# Side-chain swaps in an antibody Fv modelled against Tubby C 2

The target is Tubby C 2 from Staphylococcaceae, possibly a single domain of it.

Target sequence: MRHYYWELDKRHNKRNVYITDEADNRIGEVKLSNEAGFDEKNSYTFTFKDNDTYFLGLKKRRFKDMNVARYRMIFRGEKFKLRERKIHNIMNFRVDGIINETLYVFKENATGVVEMIKNNTIIGRITDDEIVLNDNAERYEISVLIMMYFMFKLYKREDIPLKKYL

Starting Fv, numbered sequentially along each chain: VH: EVQLVESGGGLVQPGGSLRLSCAASGFTSGYRAFHWVRQAPGKGLEWVASIGTSGSTSSYADSVKGRFTISADTSKNTAYLQMNSLRAEDTAVYYCARLGAHNSDSGVSFYFDYWGQGTLVTVSS VL: DIQMTQSPSSLSASVGDRVTITCRASQSIGNYLAWYQQKPGSAPSLLIYSASSLLSGVPSRFSGSRSGTDFTLTISSLQPEDFATYYCQQRSLFTPFTFGQGTKVEIK

Modelled complex:
Amino acid sequence: MRHYYWELDKRHNKRNVYITDEADNRIGEVKLSNEAGFDEKNSYTFTFKDNDTYFLGLKKRRFKDMNVARYRMIFRGEKFKLRERKIHNIMNFRVDGIINETLYVFKENATGVVEMIKNNTIIGRITDDEIVLNDNAERYEISVLIMMYFMFKLYKREDIPLKKYL
Amino acid sequence: EVQLVESGGGLVQPGGSLRLSCAASGFTSGYRAFHWVRQAPGKGLEWVASIGTSGSTSSYADSVKGRFTISADTSKNTAYLQMNSLRAEDTAVYYCARLGAHNSDSGVSFYFDYWGQGTLVTVSS
Amino acid sequence: DIQMTQSPSSLSASVGDRVTITCRASQSIGNYLAWYQQKPGSAPSLLIYSASSLLSGVPSRFSGSRSGTDFTLTISSLQPEDFATYYCQQRSLFTPFTFGQGTKVEIK
């Protein structure tokens, strides 16, 4: 498993949320993003150091959505649908979607940690302190886990300390 | 009290090898990587290599790729720099360094707050 | 590749003088720049981080500033212990760490 960390400029009022690896290298940056049809306060990009950019946005709510959050992952000109799944008698965060023909599940576990599950196998987890992924995680997998954490915090109705840097 | 102690420097002929060590003590859980920075006599500072304390993630300057290997021993809180195929231009004082604590509100976690005393490597025929 | 061009390479100054050292980045690095002091026979020590923030314990005669890609270290009234070599260093997405070539501050 590889470990990644939030890198925040806590003394600077600028919108710089970086992600670093275990060797203190910056791998990319999270920013708020403004796209038509998306909630502008809850939509993000993750940009790697070579400007390869990944988008995750919360769709604006419609009456027909029946209180189910809908998300879109966008990269390299392709769009992928993700949506909240509500489980009877369990009020835990869960978002499911197919990205590049593969099923992903993002869910809160029993200890309140968000897990990323690929075809029934846990491939990563994320907290306020660290981000953990399989050694061979793809860029879009790294990106979507990081950005999905903001969606989890929105679901929990918690102030996101990281967002004040965005 | 935090400390970084380098060892393993010495005189070696071109094409030879040396292994440097950096032992860390007194650091809390907020520190993640070891860094090697070198300084040729009368010259400036050059970053050489970095490794995470788990040993799984490393990076190298282009000038040493393929010749130097950085490693870590988590149980000893120690990083190593294996230097092979040494050249005269590798002659330098080699410092071990760490960034400031990442949980600090000061932003010092982006910069080299801690340095060892350095160890001299001389590559000469 | 981010280049850090530091000037001057050396300067001579007297105790009490105001000293100014500059560092230019080849592209935007925001405020992600540090200044280090190195005395002969010693490792560098961090003085200023994030372009203008003094490390705890650093005398207030040291200050840092930024204008675009130009960064300045100023010593308002040089003291005997300030005769040293000073380095700037950037932290960027493209390379982990790049240092300027250094500025030697000498007595005279």
């Amino acid at each position: 498993m590889r470990h990644y960390y939030w890198e925040l400029d806590k003394r600077h009022n600028k919108r710089n949320v970086y992600i670093t690896d275990e060797a203190d290298n910056r791998i990319g940056e999270v920013k708020l993003s403004n796209e038509a049809g998306f909630d502008e306060k809850n939509s993000y990009t993750f940009t790697f150091k070579d400007n390869d950019t990944y988008f995750l946005g919360l769709k604006k709510r419609r009456f027909k959505d029946m209180n189910v959050a809908r998300y879109r992952m966008i990269f390299r000109g392709e769009k992928f649908k993700l949506r909240e799944r509500k489980i009877h008698n369990i009020m835990n965060f869960r978002v499911d979607g197919i990205i590049n023909e593969t099923l992903y599940v993002f869910k809160e576990n029993a200890t309140g940690v968000v897990e990323m599950i690929k075809n029934n196998t846990i491939i990563g987890r994320i907290t306020d302190d660290e981000i953990v992924l399989n050694d061979n995680a793809e860029r879009y997998e790294i990106s979507v886990l990081i950005m999905m954490y903001f969606m989890f915090k929105l679901y929990k109705r918690e102030d996101i300390p990281l967002k004040k840097y965005l | 009290e935090v400390q970084l102690v380098e060892s393993g420097g010495g005189l070696v002929q071109p094409g030879g090898s040396l292994r440097l060590s950096c032992a860390a003590s007194g650091f809390t859980s907020g520190y993640r990587a070891f860094h090697w920075v070198r300084q040729a006599p009368g010259k400036g500072l050059e970053w050489v290599a970095s490794i995470g304390t788990s040993g799984s993630t490393s990076s190298y300057a282009d000038s040493v790729k393929g010749r130097f290997t950085i490693s870590a021993d988590t149980s000893k809180n120690t990083a190593y720099l294996q230097m092979n195929s040494l050249r005269a231009e590798d002659t330098a004082v080699y410092y071990c360094a760490r960034l400031g604590a990442h949980n600090s509100d000061s932003g010092v976690s982006f910069y080299f707050d801690y340095w060892g005393q350095g160890t001299l490597v001389t590559v000469s025929s | 590749d981010i280049q850090m061009t530091q000037s001057p390479s050396s300067l001579s100054a007297s105790v009490g003088d105001r000293v100014t050292i500059t560092c230019r980045a080849s592209q935007s690095i925001g405020n992600y720049l540090a200044w280090y002091q190195q005395k002969p026979g010693s490792a560098p020590s961090l003085l200023i981080y994030s372009a203008s923030s003094l490390l705890s314990g650093v005398p207030s005669r040291f200050s840092g500033s930024r204008s675009g890609t130009d960064f300045t270290l100023t010593i308002s009234s040089l003291q005997p212990e300030d005769f040293a070599t000073y380095y700037c260093q950037q932290r960027s997405l493209f390379t982990p760490f790049t240092f300027g070539q250094g500025t030697k501050v000498e007595i005279k």

Nothing here is measured: all structures and all effects on binding are a model's predictions.

## Heavy-chain I51L

The predicted effect of heavy-chain I51L is strongly negative. Ile51, in CDR-H2, only grazes the target's Glu22 and Ala23, yet the Leu mutant cannot be docked with confidence. Such slight contacts do not explain the loss. The β-branched Ile may instead help support the loop.

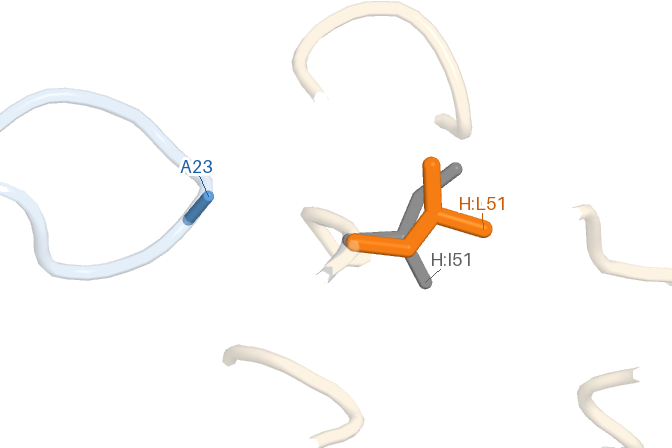
Heavy-chain I51L beside target Ala23, with the old side chain gray, the new one orange and target residues blue. Only one of the repeated predictions is pictured each time, with dashes for its possible hydrogen bonds; some don't hold up in repeat predictions, and the text doesn't count them.

## Heavy-chain L99N + light-chain F94G

Heavy-chain L99N + light-chain F94G scores far below the current lead, still the starting design. Leu99 in CDR-H3 rests against target Asp24, while Phe94 in CDR-L3 only brushes target Lys49. The mutant has no reliable binding pose. Both swaps remove hydrophobic bulk, which could loosen the loops, but their effects cannot be separated.

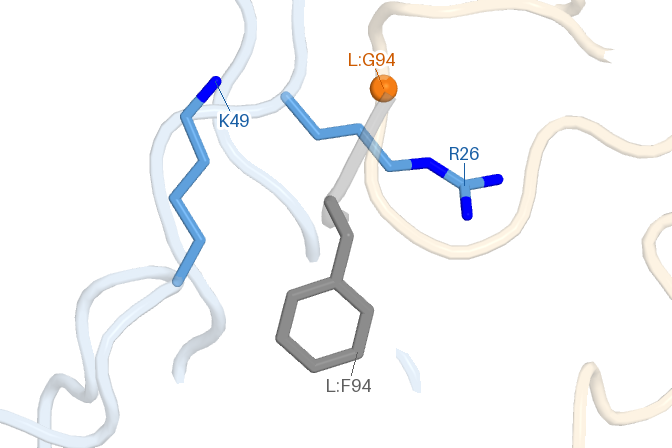
Light-chain F94G, overlaid on the earlier design's pose, with target Arg26 and Lys49.

## Heavy-chain A33D

Heavy-chain A33D is computed to be highly unfavorable. The methyl group of Ala33, in CDR-H1, fits against Ala23 and Asp24 in a target loop, and with Asp in its place the model finds no convincing complex. A larger, negative side chain would probably both crowd this spot and repel Asp24.

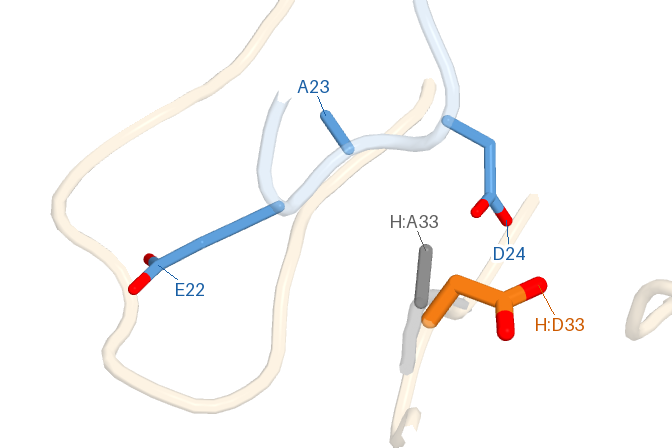
Heavy-chain A33D, overlaid on the earlier design's pose, with target Glu22, Ala23 and Asp24.

## Heavy-chain D105I

With heavy-chain D105I, the design scores far below the current lead. Asp105 in CDR-H3 has only marginal contact with target Lys10 and Arg11, and the mutant's placement is uncertain. Ile may forfeit a longer-range attraction to these basic residues or change the loop's shape.

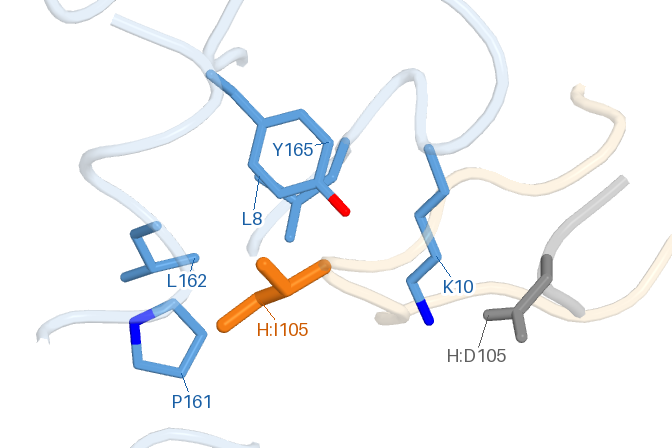
Heavy-chain D105I, overlaid on the earlier design's pose, with target Leu8, Lys10, Pro161, Leu162 and Tyr165.

## Heavy-chain I51D + S104L

Heavy-chain I51D + S104L has a large negative predicted effect. Ile51 lies at the fringe of target Glu22 and Ala23, and Ser104 in CDR-H3 just reaches target Lys10. No dependable pose emerges. Asp51 would bring negative charge toward an acidic loop, and the earlier Leu mutant suggests a sensitive position, but Leu104 may also contribute.

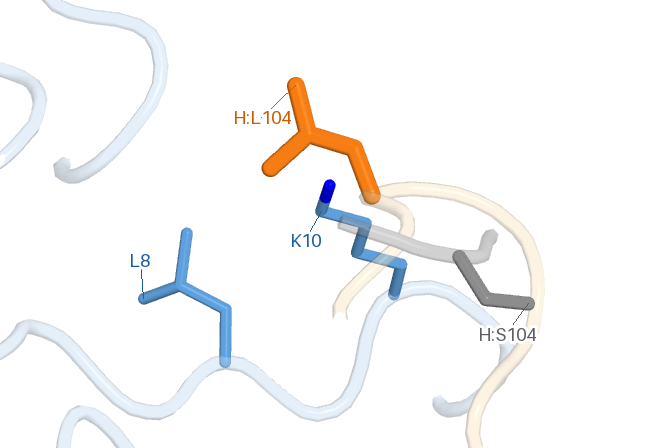
Heavy-chain S104L, overlaid on the earlier design's pose, with target Leu8 and Lys10.

## Heavy-chain G52N

The computed effect of heavy-chain G52N is also very unfavorable. Gly52 in CDR-H2 skims target Glu22 and Ala23, and the Asn mutant lacks a well-defined docking position. There may be no room for a side chain here, or the loop may need glycine's backbone freedom.

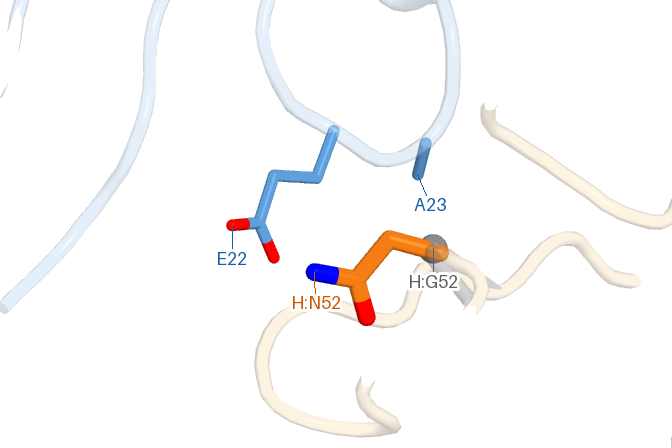
Heavy-chain G52N, overlaid on the earlier design's pose, with target Glu22 and Ala23.

## Heavy-chain S56G + S59G

Heavy-chain S56G + S59G falls far below the current lead. In CDR-H2, Ser56 hydrogen-bonds to target Glu22 and, through a backbone bond, to Arg2, while Ser59 hydrogen-bonds to target Asn25. The mutant is not placed with confidence. Losing the hydroxyls and making the loop more flexible are both plausible causes, and neither swap is tested alone.

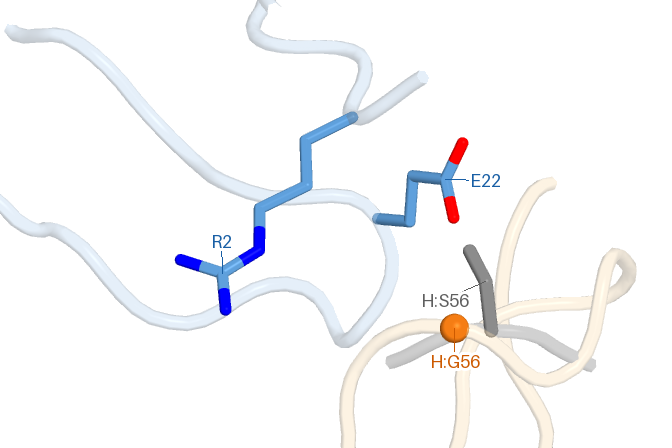
Heavy-chain S56G with target Arg2 and Glu22.

## Heavy-chain S58L

Heavy-chain S58L is computed to be unfavorable, though less so than the preceding mutants. Ser58 in CDR-H2 makes only glancing contact with target Ala23, and the Leu mutant gives no trustworthy pose. The contacts offer little explanation, although added bulk could disturb the neighboring Thr57 and Ser59, which do engage the target.

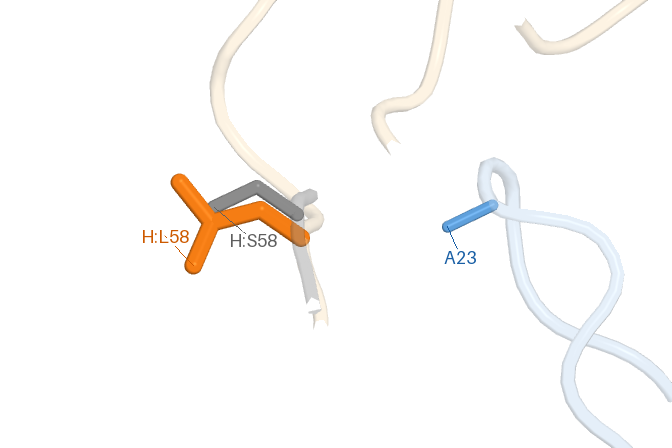
Heavy-chain S58L with target Ala23.

## Light-chain R91I

For light-chain R91I, the predicted effect is sharply negative. Arg91 in CDR-L3 forms a salt bridge with target Glu7 and a hydrogen bond to the backbone of Asp24. It also lies against target Arg26, with a backbone hydrogen bond, despite their like charges. The Ile mutant has no settled pose. Short and nonpolar, Ile cannot reproduce the side-chain bonds, and their loss probably outweighs any relief from repulsion. The starting design remains the current lead.

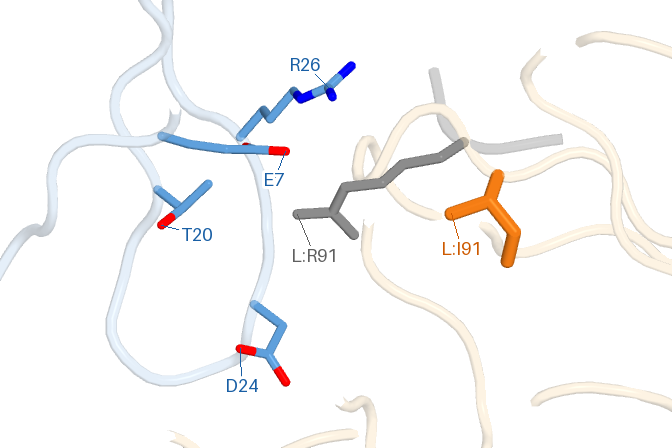
Light-chain R91I with target Glu7, Thr20, Asp24 and Arg26.

## Light-chain N31D

The predicted effect of light-chain N31D is positive, and this mutant becomes the current lead. Asn31 in CDR-L1 grazes target His12, whereas Asp31 holds no steady contact in this model. Elsewhere, light-chain Ser50 gains a hydrogen bond to target Arg11, and heavy-chain Ser56 and Thr57 lose theirs to target Arg2. No direct contact accounts for the gain, but negative charge may suit the basic target loop carrying Lys10, Arg11 and Lys14.

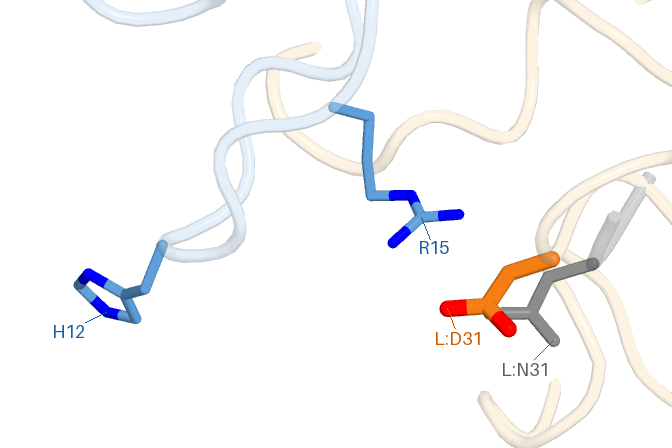
Light-chain N31D with target His12 and Arg15.

## Light-chain L93F

Light-chain L93F scores about level with the current lead and is not kept. Leu93 in CDR-L3 sits against target Tyr18, Arg26, Gly28 and Lys49. Phe retains all but Tyr18, while light-chain Arg91 stops packing against Arg26. This patch appears to accept either hydrophobic side chain without rewarding the larger ring.

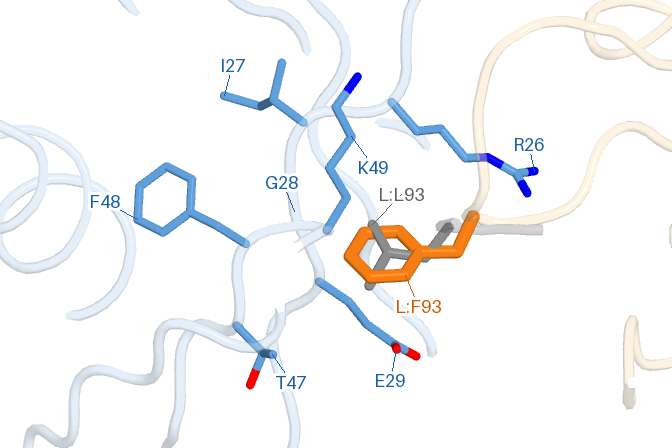
Light-chain L93F with target Arg26, Ile27, Gly28, Glu29, Thr47, Phe48 and Lys49.

## Heavy-chain S54N

Heavy-chain S54N is computed to be roughly neutral, so Ser stays. Either residue at this CDR-H2 position hydrogen-bonds to target Glu22, and in the mutant heavy-chain Thr57 bonds to Glu22 as well. A hydroxyl and an amide seem equally suitable donors for this carboxylate.

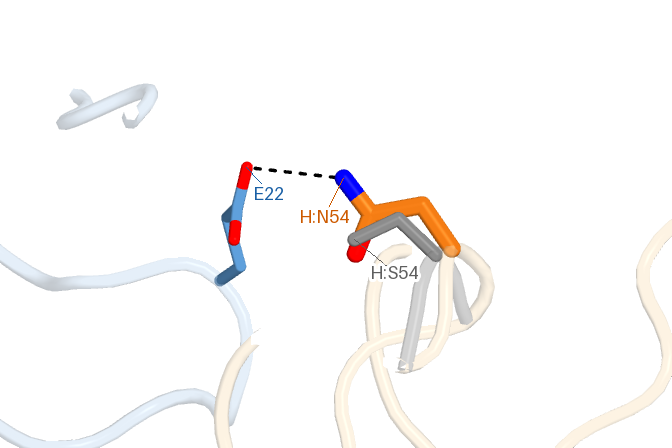
Heavy-chain S54N with target Glu22.

## Heavy-chain F110L

Heavy-chain F110L makes little predicted difference and is not carried forward. Phe110 in CDR-H3 covers target Glu7 and Asp9, while the smaller Leu reaches only Glu7. The aromatic ring and its contact with Asp9 therefore appear dispensable.

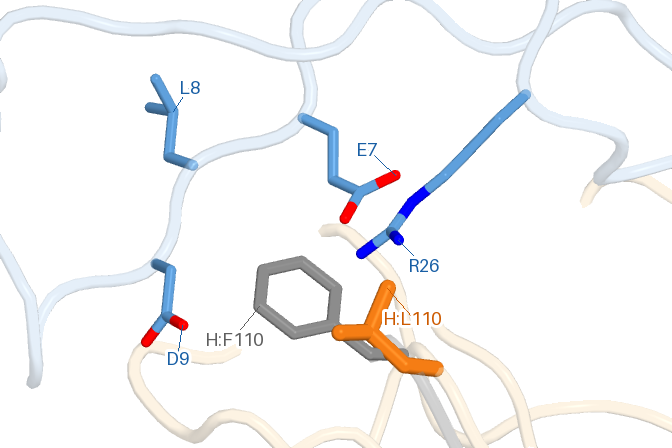
Heavy-chain F110L with target Glu7, Leu8, Asp9 and Arg26.

## Light-chain G30D

Light-chain G30D scores above the current lead and joins N31D in the new one. Gly30 in CDR-L1 has no lasting contact with the target, but Asp30 forms a salt bridge with target Lys14. This added charge pair is the likely source of the gain, and it fits the idea that the basic loop favors acidic partners.

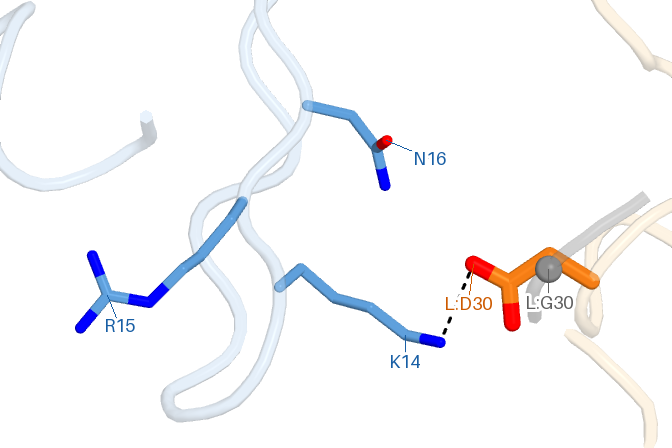
Light-chain G30D with target Lys14, Arg15 and Asn16.

## Heavy-chain T57R

Heavy-chain T57R has a negative predicted effect and is dropped. Thr57 in CDR-H2 leans on target Asp21. Arg keeps that contact and adds a salt bridge to Asp21, while light-chain Tyr32 gains a hydrogen bond to target Tyr18. However, Arg57 also comes close to target Arg2. That repulsion, perhaps with the cost of ordering a long side chain, may outweigh the new bonds.

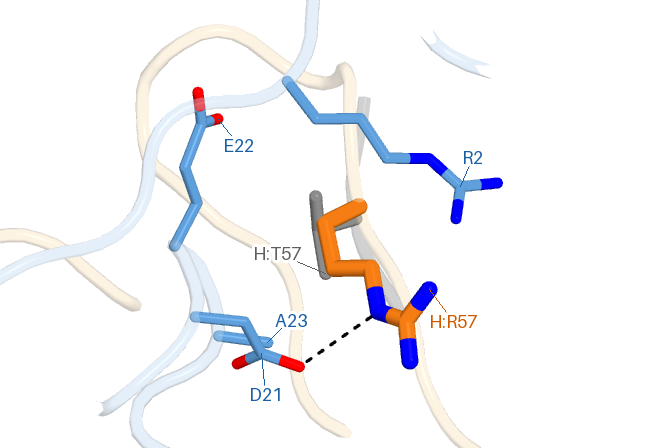
Heavy-chain T57R with target Arg2, Asp21, Glu22 and Ala23.

## Heavy-chain H102R + G107D

Heavy-chain H102R + G107D is computed to be favorable, and both CDR-H3 swaps are kept. His102 hydrogen-bonds to target Asp24, whereas Arg102 lies against target Tyr5 instead. Gly107 has no steady partner, but Asp107 contacts target Arg11 and forms a salt bridge with it, despite the nearby negative charge of target Asp9. Light-chain Leu93 loses contact with target Tyr18. The salt bridge echoes the CDR-L1 results, but the gain cannot be assigned to either swap alone.

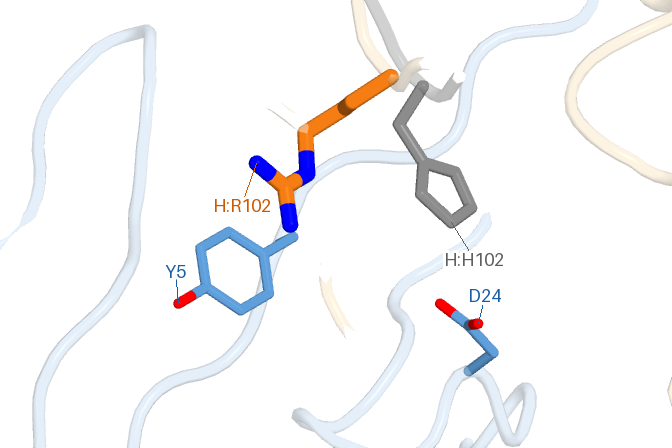
Heavy-chain H102R with target Tyr5 and Asp24.

## The resulting design

The best design combines light-chain G30D + N31D with heavy-chain H102R + G107D. It scores far above the starting design, and its predicted interface is moderately confident.

Final sequence: VH: EVQLVESGGGLVQPGGSLRLSCAASGFTSGYRAFHWVRQAPGKGLEWVASIGTSGSTSSYADSVKGRFTISADTSKNTAYLQMNSLRAEDTAVYYCARLGARNSDSDVSFYFDYWGQGTLVTVSS VL: DIQMTQSPSSLSASVGDRVTITCRASQSIDDYLAWYQQKPGSAPSLLIYSASSLLSGVPSRFSGSRSGTDFTLTISSLQPEDFATYYCQQRSLFTPFTFGQGTKVEIK

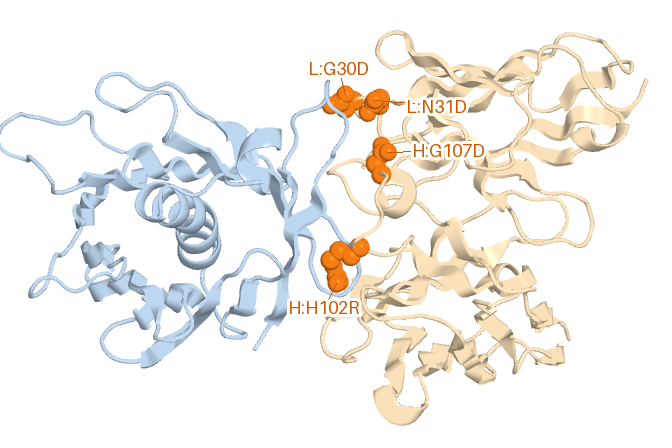
The whole final complex, with the target pale blue, the binder pale orange and side chains that differ from the start as orange spheres.

## What the predictions favor

At the target's basic loop, the predictions favor acidic side chains. In the final model, light-chain Asp30 pairs with target Lys14, light-chain Asp31 now bridges to both Arg11 and Lys14, and heavy-chain Asp107 pairs with Arg11. Light-chain Tyr32 adds hydrogen bonds to target Asp9 and Asn16.

The target's acidic loop, from Asp21 to Asn25, is met by close packing and hydrogen-bond donors. Heavy-chain Ala33 and Leu99 fit against Asp24, while His35 hydrogen-bonds to it and Arg32 forms a salt bridge. Heavy-chain Ser54 and Ser56 bond to target Glu22, with Asn serving about as well at 54, and Ser59 bonds to Asn25. Light-chain Arg91 links this loop to target Glu7, and the predictions favor retaining its long, charged side chain. Heavy-chain Arg32 and Arg102 rest on target Tyr5, and either Leu or Phe serves at light-chain 93 and heavy-chain 110.

The models argue against negative charge at heavy-chain 33, Arg at heavy-chain 57 beside target Arg2, and Ile in place of heavy-chain Asp105. They also favor leaving heavy-chain Ile51, Gly52 and Ser58 unchanged: these residues make little contact with the target, yet the swaps tried there are all predicted to weaken binding.